The target was a DUF1840 domain-containing protein from Rhodoferax sp. PAMC 29310.

Target sequence: MLYKFKSRNTGDIIMLQTHAEHILEIIGRDIANGNASQGILVSDQIPAAVAALQAAITDEDSARAAAVAQALANHEPPPKFSELALRQRAQPLIEMLGRCQKTGDDVVWGV

Starting minibinder sequence: MSEEEIKRLLRALARAGSVEELRRYLREFGFSDRDVEVEKSGGGFVLYFRDPSGKSMVMSTSEIKRALSSEDEEYYREQLEMFLAYLQ

Modelled complex:
């Protein structure tokens, strides 16, 4: 139901299932059939996870900007995005991952 | 917070037209200004919840409006209600 990302000496990051699964898929986890409902990112895996999230954020920001520019060029109203931007959604988790990278701590969820 | 209080909060957040209204509603339901950062985004607002115990979550008023307006979003709405109850 709710995903709770935990690390040593930090508060939990709480996400709804659909949002957490999207982020975990970006990081490279298999989300089919609840397979990502629990897991661990060991500290050595954190740099790759952050890089994947930041690349996905850049891609989404660029795609959204392109859609707005195309609507304006066509003299149409800019599109309204129903989903929160990935940059905003992932911000608390990226901050946790950054701290854990510096301290050598792991991130766990579903436990 | 009771289930009915959570539903009232969700409806209030969905209706808010300004940061000041959001803050007023949040305070009425026990969330201090330090517990929630508010960002204006698009035609709505993004709420970054961080309670005194350090738990955090992000949601938008657009997501709340969608959850309240569609029977197809009943599962999503129930998850938002459970999240708000968890923050208490």
């Amino acid at each position: 139901m709710l995903y709770k990302f935990k690390s040593r000496n930090t508060g939990d990051i709480i996400m709804l299932q659909t949002h957490a699964e999207h982020i975990l898929e970006i990081i490279g986890r298999d989300i089919a059939n609840g397979n990502a409902s629990q897991g661990i990112l060991v500290s050595d895996q954190i740099p790759a996870a952050v890089a994947a999230l930041q690349a996905a954020i850049t891609d989404e920001d660029s795609a959204r900007a392109a859609a707005v520019a195309q609507a304006l060029a066509n003299h149409e109203p800019p599109p309204k995005f129903s989903e929160l931007a990935l940059r905003q959604r992932a911000q608390p988790l990226i901050e946790m991952l950054g701290r854990c990278q510096k301290t050598g701590d792991d991130v766990v969820w579903g436990v | 917070m009771s289930e009915e209080e959570i539903k009232r909060l969700l409806r209030a957040l969905a209706r808010a037209g300004s940061v000041e209204e959001l803050r007023r509603y949040l305070r009425e339901f026990g969330f201090s200004d330090r517990d929630v950062e508010v960002e204006k985004s698009g035609g709505g607002f993004v709420l970054y919840f961080r309670d005194p115990s350090g738990k955090s979550m992000v949601m938008s008023t657009s997501e709340i409006k969608r959850a309240l307006s569609s029977e197809d979003e009943e599962y999503y709405r129930e998850q938002l209600e459970m999240f708000l109850a968890y923050l208490q």

All structures and changes in binding described here were predicted computationally, not measured in the laboratory.

## Tyrosine 48 to asparagine

The design carrying Y48→N, in the binder's second strand, underperformed the starting sequence in silico. The tyrosine had lightly touched target Q88 and Q91, whereas asparagine only grazed target P92. The shorter side chain probably covered this target helix less well. The starting sequence remained the working design.

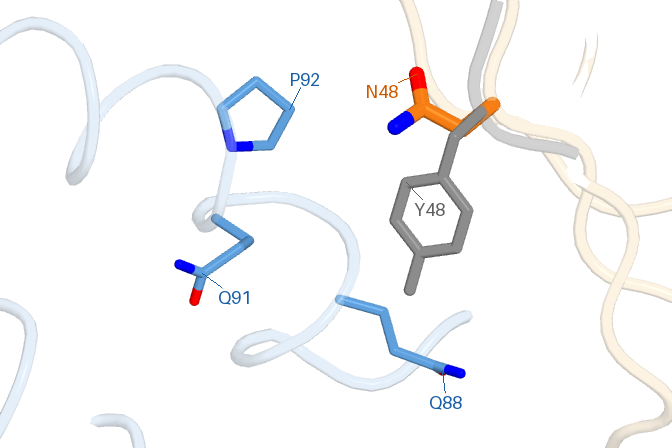
Y48→N beside target Q88, Q91 and P92, with the old side chain in gray, the new one in orange and target residues in blue. These views use one predicted model apiece and draw its polar contacts as dashes; the discussion ignores those that don't recur across predictions.

## Arginine 66 to leucine

R66→L, in the third helix, also underperformed and was set aside. Arginine had formed a salt bridge with E83 in a target loop, while leucine, with no charge to offer, found no lasting partner. Binder Y76 also lost its packing against target L16.

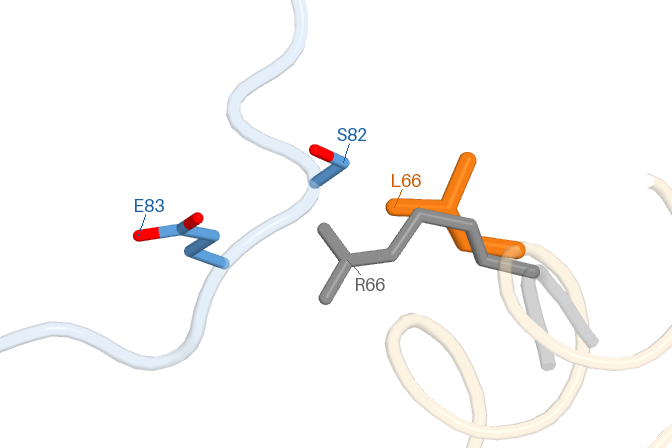
R66→L near target S82 and E83.

## Methionine 57 to proline

With M57→P in the third strand, the design underperformed badly. Methionine had rested against target I14 and L16, and the variant could not be placed reliably. Proline lacks an amide hydrogen and restricts the backbone, so it may have distorted the strand where neighboring binder S56 paired with the target.

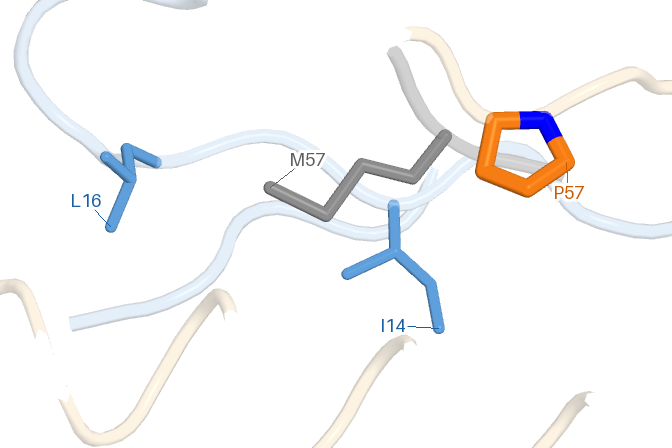
M57→P with target I14 and L16.

## Tyrosine 86 to histidine

Y86→H, in the fourth helix, underperformed the working design. Tyrosine had packed against target K4 and I14, but the smaller, more polar histidine held no consistent contact. Along the same helix, Y75, Y76 and Q79 lost their respective contacts with target Q17, H19 and L16. New packing against target L84 and Q88 apparently did not compensate.

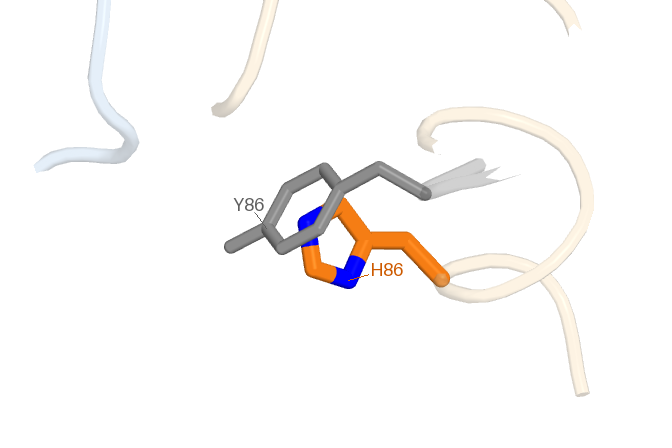
Y86→H, with the old binder laid onto the new pose and no target residue close enough to draw.

## Valine 46 to leucine

The second-strand change V46→L underperformed by a wide margin. Valine had sat against target L84, and with leucine the predicted binding mode became uncertain. The site may suit a compact, β-branched side chain, a shape that also favors strands.

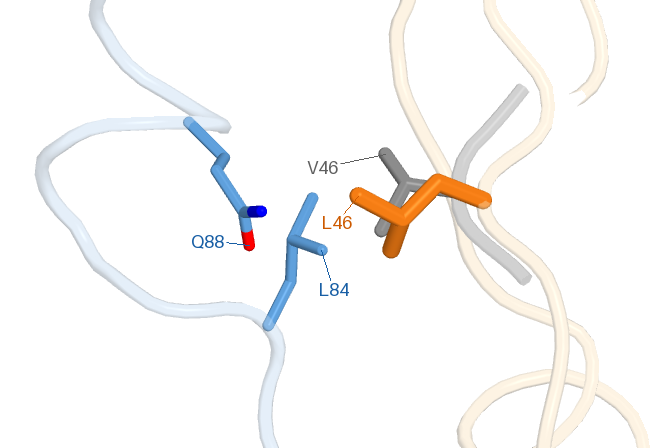
V46→L beside target L84 and Q88.

## Leucine 87 to serine

L87→S, near the end of the fourth helix, greatly outperformed the working design in silico and was carried forward. Neither residue held a steady contact with the target, so direct interactions did not explain the gain.

Elsewhere, binder S60 gained packing against target L84, and binder Q79 reached target L2 and hydrogen-bonded to the backbone of target I14. Binder V58, Y75 and Y76 gave up their respective contacts with target L84, Q17 and H19. The helix may have settled differently without the leucine.

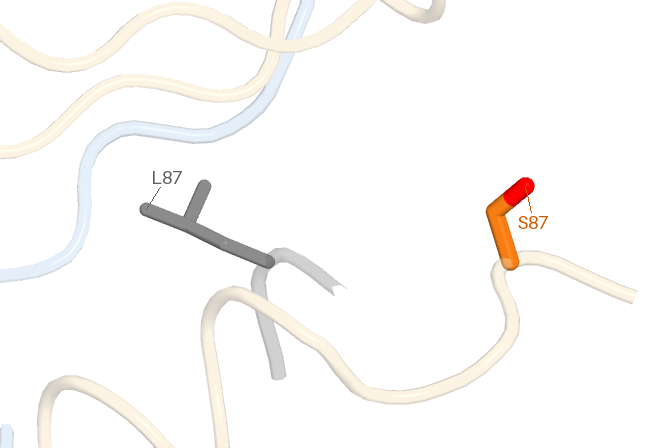
L87→S, with the old binder overlaid on the new pose and no target residue within drawing range.

## Methionine 82 to lysine

M82→K, in the fourth helix, heavily underperformed the new working design. Methionine had lain against target L2, K4 and I14, whereas lysine yielded no dependable arrangement of the complex. A positive charge was probably ill suited to a largely nonpolar patch bordered by another lysine.

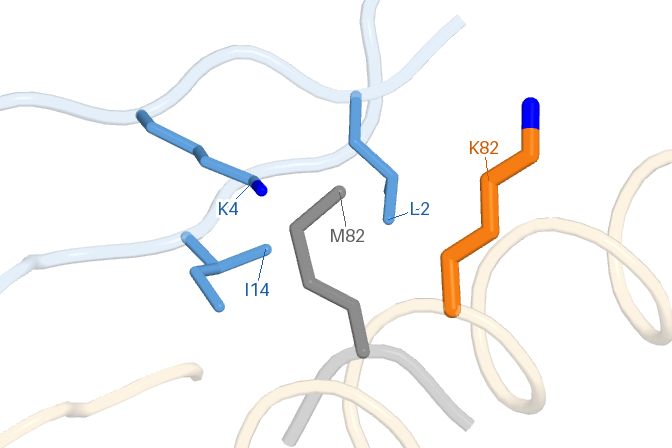
M82→K with target L2, K4 and I14.

## Glycine 54 to histidine

The design with G54→H, in the third strand, underperformed. Glycine had only brushed target G11 and D12. Histidine packed against target T10, G11 and R99, hydrogen-bonding to R99 and the G11 backbone, and binder Y48 and K55 gained contacts too.

However, the salt bridge from binder R50 to target E95 disappeared, as did hydrogen bonds from binder S56 and Q79 to the target backbone at D12 and I14. The displaced interactions seemed to matter more than the added ones.

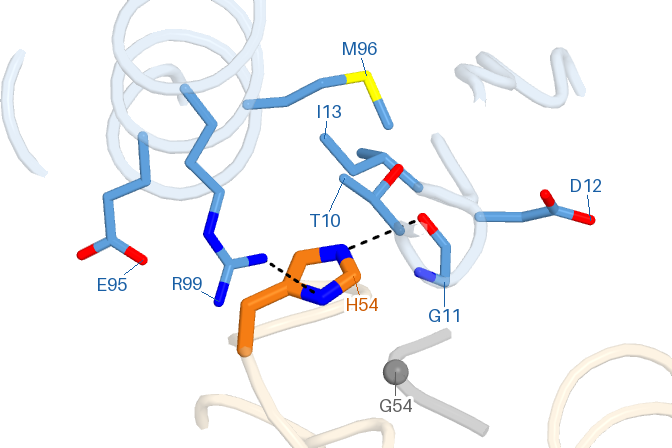
G54→H among target residues including T10, G11, D12 and R99, with the old binder laid onto the new pose.

## Serine 56 to aspartate

S56→D, also in the third strand, underperformed severely. The serine backbone had hydrogen-bonded to that of target D12 and I14, as between strands of a sheet. With aspartate no trustworthy pose emerged, perhaps because the acidic target residues D12 and E95 repelled it.

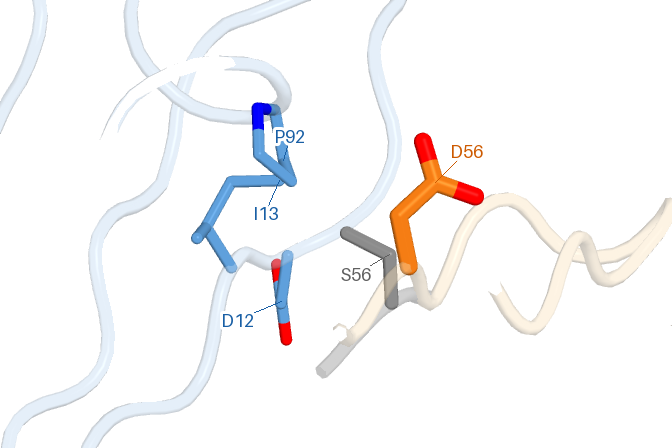
S56→D near target D12, I13 and P92.

## Tyrosine 48 to asparagine, revisited

Repeated in the design that now carried S87, Y48→N underperformed again, this time by a large margin. Tyrosine had packed against target Q91, while asparagine merely skimmed target P92. Binder Q79 lost its hydrogen bond to target I14, although binder S53 and S56 gained contacts. The ring's closer engagement in this background may explain the greater cost of removing it.

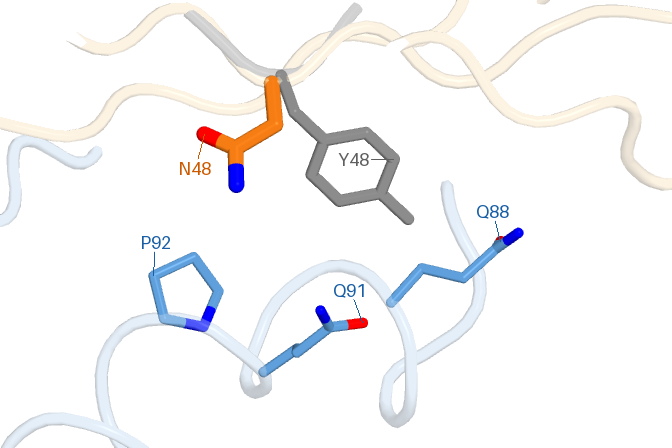
Y48→N with target Q88, Q91 and P92.

## Glutamate 63 to glycine

E63→G, in the third helix, sharply underperformed the working design. Glutamate had formed a salt bridge with target R89, despite lying near the like charge of target E83. With glycine the binder adopted a different pose, in which this position just reached target D106. Both the lost bridge and glycine's tendency to loosen helices could have contributed.

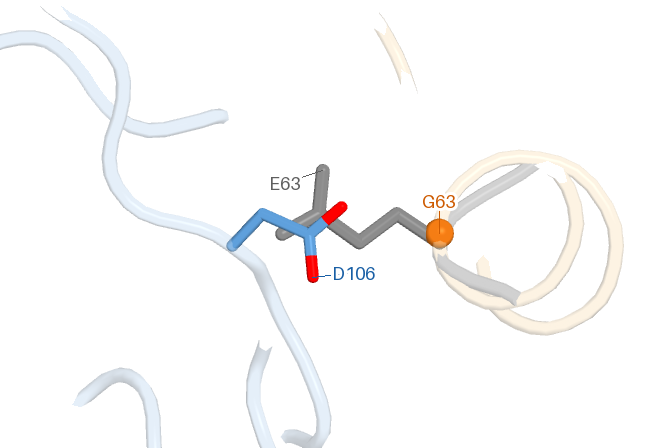
E63→G and target D106, with the old binder superimposed on the new pose.

## Serine 56 to glycine

The S56→G design underperformed greatly. Backbone pairing with target D12 and I14 survived, but binder M57 and Q79 lost contacts with target I14, and binder Y76 left target L16. Binder Y86 gained packing against target K4 and I14. Glycine's flexibility may have made the strand a poorer support for the surrounding interface.

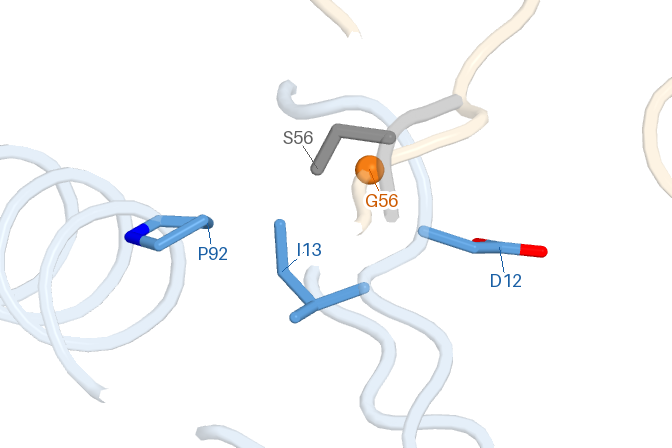
S56→G beside target D12, I13 and P92.

## Serine 56 to arginine

S56→R outperformed the working design in silico and was kept alongside S87. Arginine preserved the backbone pairing with target D12 and I14, while adding packing against target P92 and a salt bridge with target E95. Its long, positively tipped side chain thus linked the target's strand and helix, which probably accounted for the gain.

Binder R50 gave up its own bridge to E95 in this model. Binder V46 gained packing against target Q88, and binder F83 lost its packing against target I14.

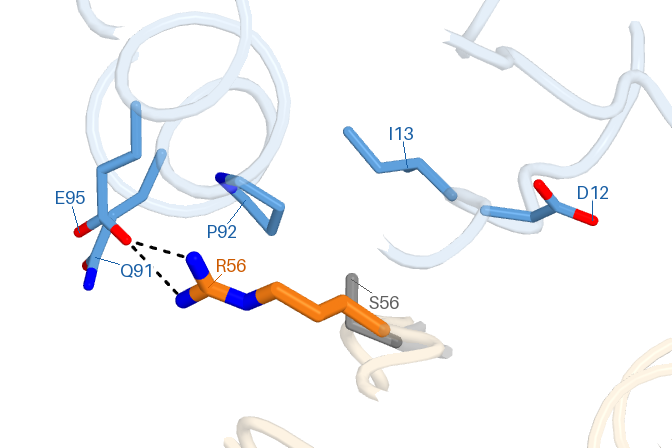
S56→R with target D12, I13, Q91, P92 and E95.

## Tyrosine 48 to isoleucine

Against the updated working design, Y48→I underperformed substantially. Tyrosine had lain across target Q88 and Q91, and isoleucine left the binder's placement in doubt. Together with the asparagine results, this suggested that neither polarity nor hydrophobicity alone could replace the ring's reach and flat face.

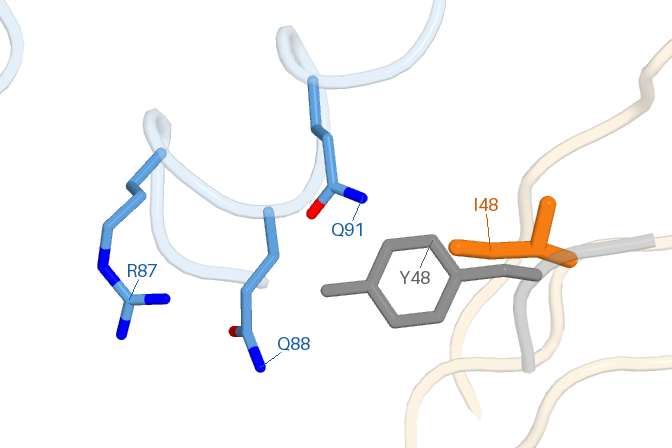
Y48→I near target R87, Q88 and Q91.

## Arginine 56 to leucine

R56→L underperformed by a wide margin, so arginine stayed. Leucine still packed against target P92, but lacked both the salt bridge to target E95 and the backbone pairing with target D12 and I14. The bridge between binder R66 and target E83 also vanished. Nonpolar contact alone appeared insufficient here.

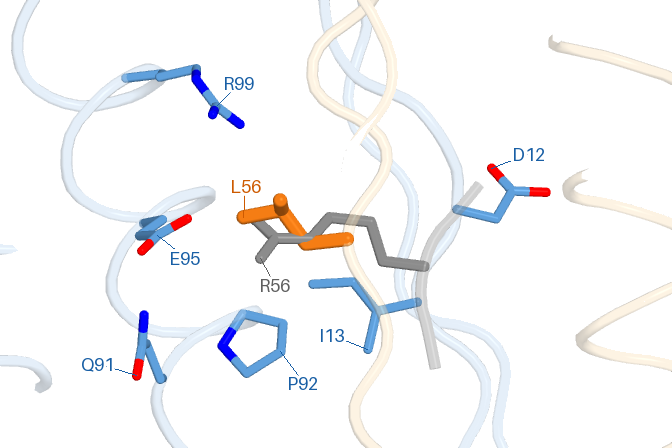
R56→L among target residues including D12, P92 and E95.

## Valine 46 to serine

With V46→S, the design heavily underperformed. Valine had packed against target L84 and Q88, whereas serine offered only a hydrogen bond to Q88. Binder R66 also lost its packing against target S82. Since both leucine and serine fared poorly, the site seemed to select for size as well as nonpolar character.

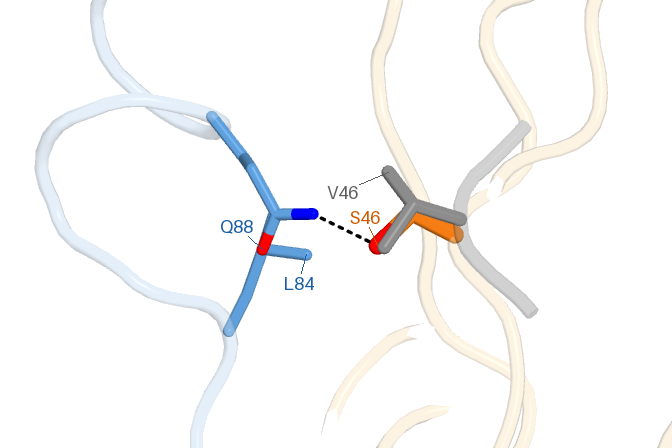
V46→S beside target L84 and Q88.

## Glutamate 78 to leucine

E78→L, in the fourth helix, outperformed the working design and joined R56 and S87. Glutamate had made only glancing contact with target L2, while leucine packed against target L16. Pairing nonpolar side chains, with no carboxylate to strip of water, plausibly outweighed the loss of the hydrogen bond from binder Q79 to the backbone of target I14.

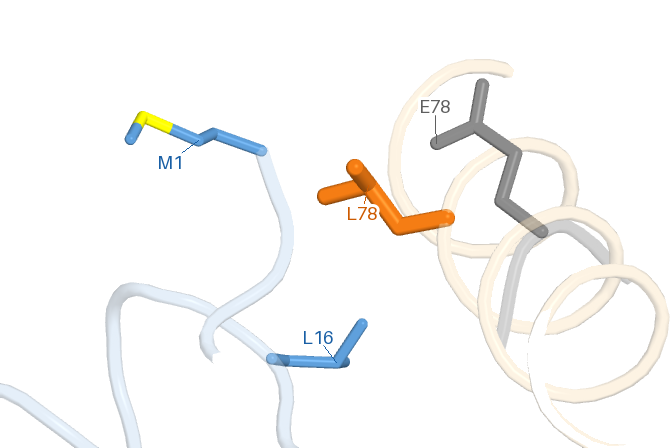
E78→L near target M1 and L16, with the old binder laid onto the new pose.

## Alanine 85 to leucine

A85→L, farther along that helix, underperformed and was not retained. Alanine had scarcely reached target L2 and I14, whereas leucine packed against target K4 and I14. The contacts did not explain why this added packing was unfavorable.

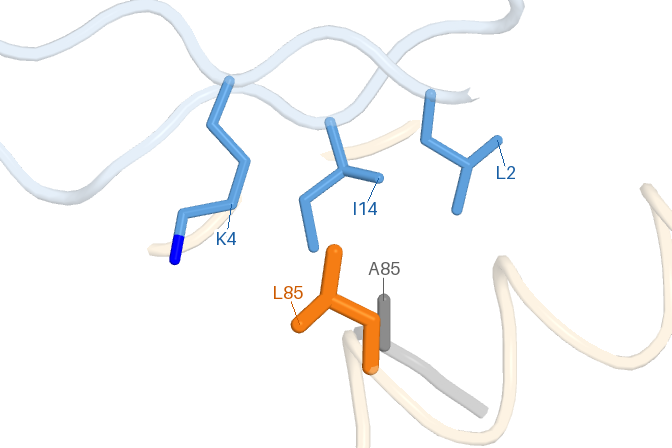
A85→L with target L2, K4 and I14.

## Leucine 78 to threonine

L78→T underperformed the working design in silico. Leucine's packing against target L16 dwindled to a light touch with the shorter, more polar threonine. Like the comparison with glutamate, this pointed to a preference for a sizeable nonpolar side chain.

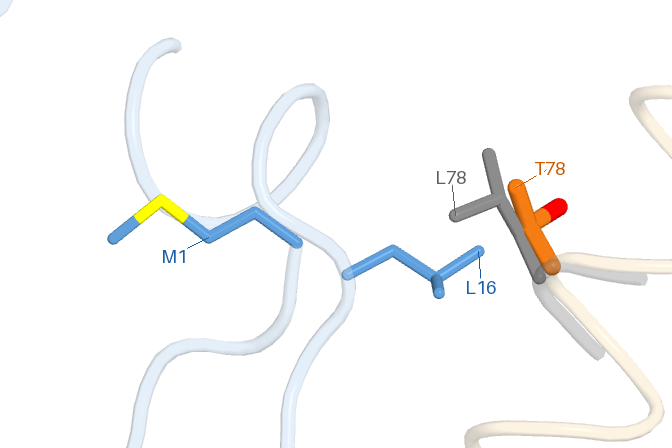
L78→T beside target M1 and L16.

## The resulting design

The best design combined S56→R, E78→L and L87→S. It far outperformed the starting sequence in silico, and its interface was predicted with confidence.

Final sequence: MSEEEIKRLLRALARAGSVEELRRYLREFGFSDRDVEVEKSGGGFVLYFRDPSGKRMVMSTSEIKRALSSEDEEYYRLQLEMFLAYSQ

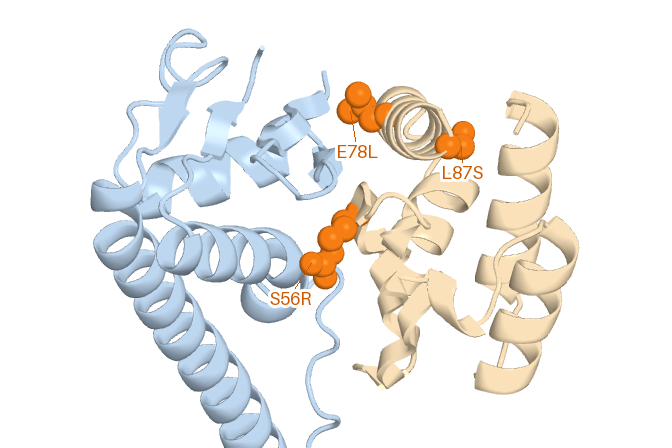
The whole final complex, with the target in pale blue, the binder in pale orange and side chains that differ from the start as orange spheres.

## What the target favored

The predictions favored a binder strand paired with the backbone of target D12 and I14, with arginine at position 56 reaching target P92 and E95. The target patch around L2, I14 and L16 suited sizeable nonpolar side chains, supplied by binder L78 and M82. Across target L84, Q88 and Q91, the preference was for compact valine at binder position 46 and aromatic tyrosine at 48. Binder E63 and R66 provided complementary charges for target R89 and E83, and serine was preferred to leucine at binder position 87, apparently indirectly.

The predictions disfavored proline at binder position 57, glycine, aspartate or leucine at 56, lysine at 82, histidine at 86, and loss of charge at 63 or 66. Larger residues at 54 and 85 added contacts yet underperformed, so touching more of the target did not by itself improve predicted binding.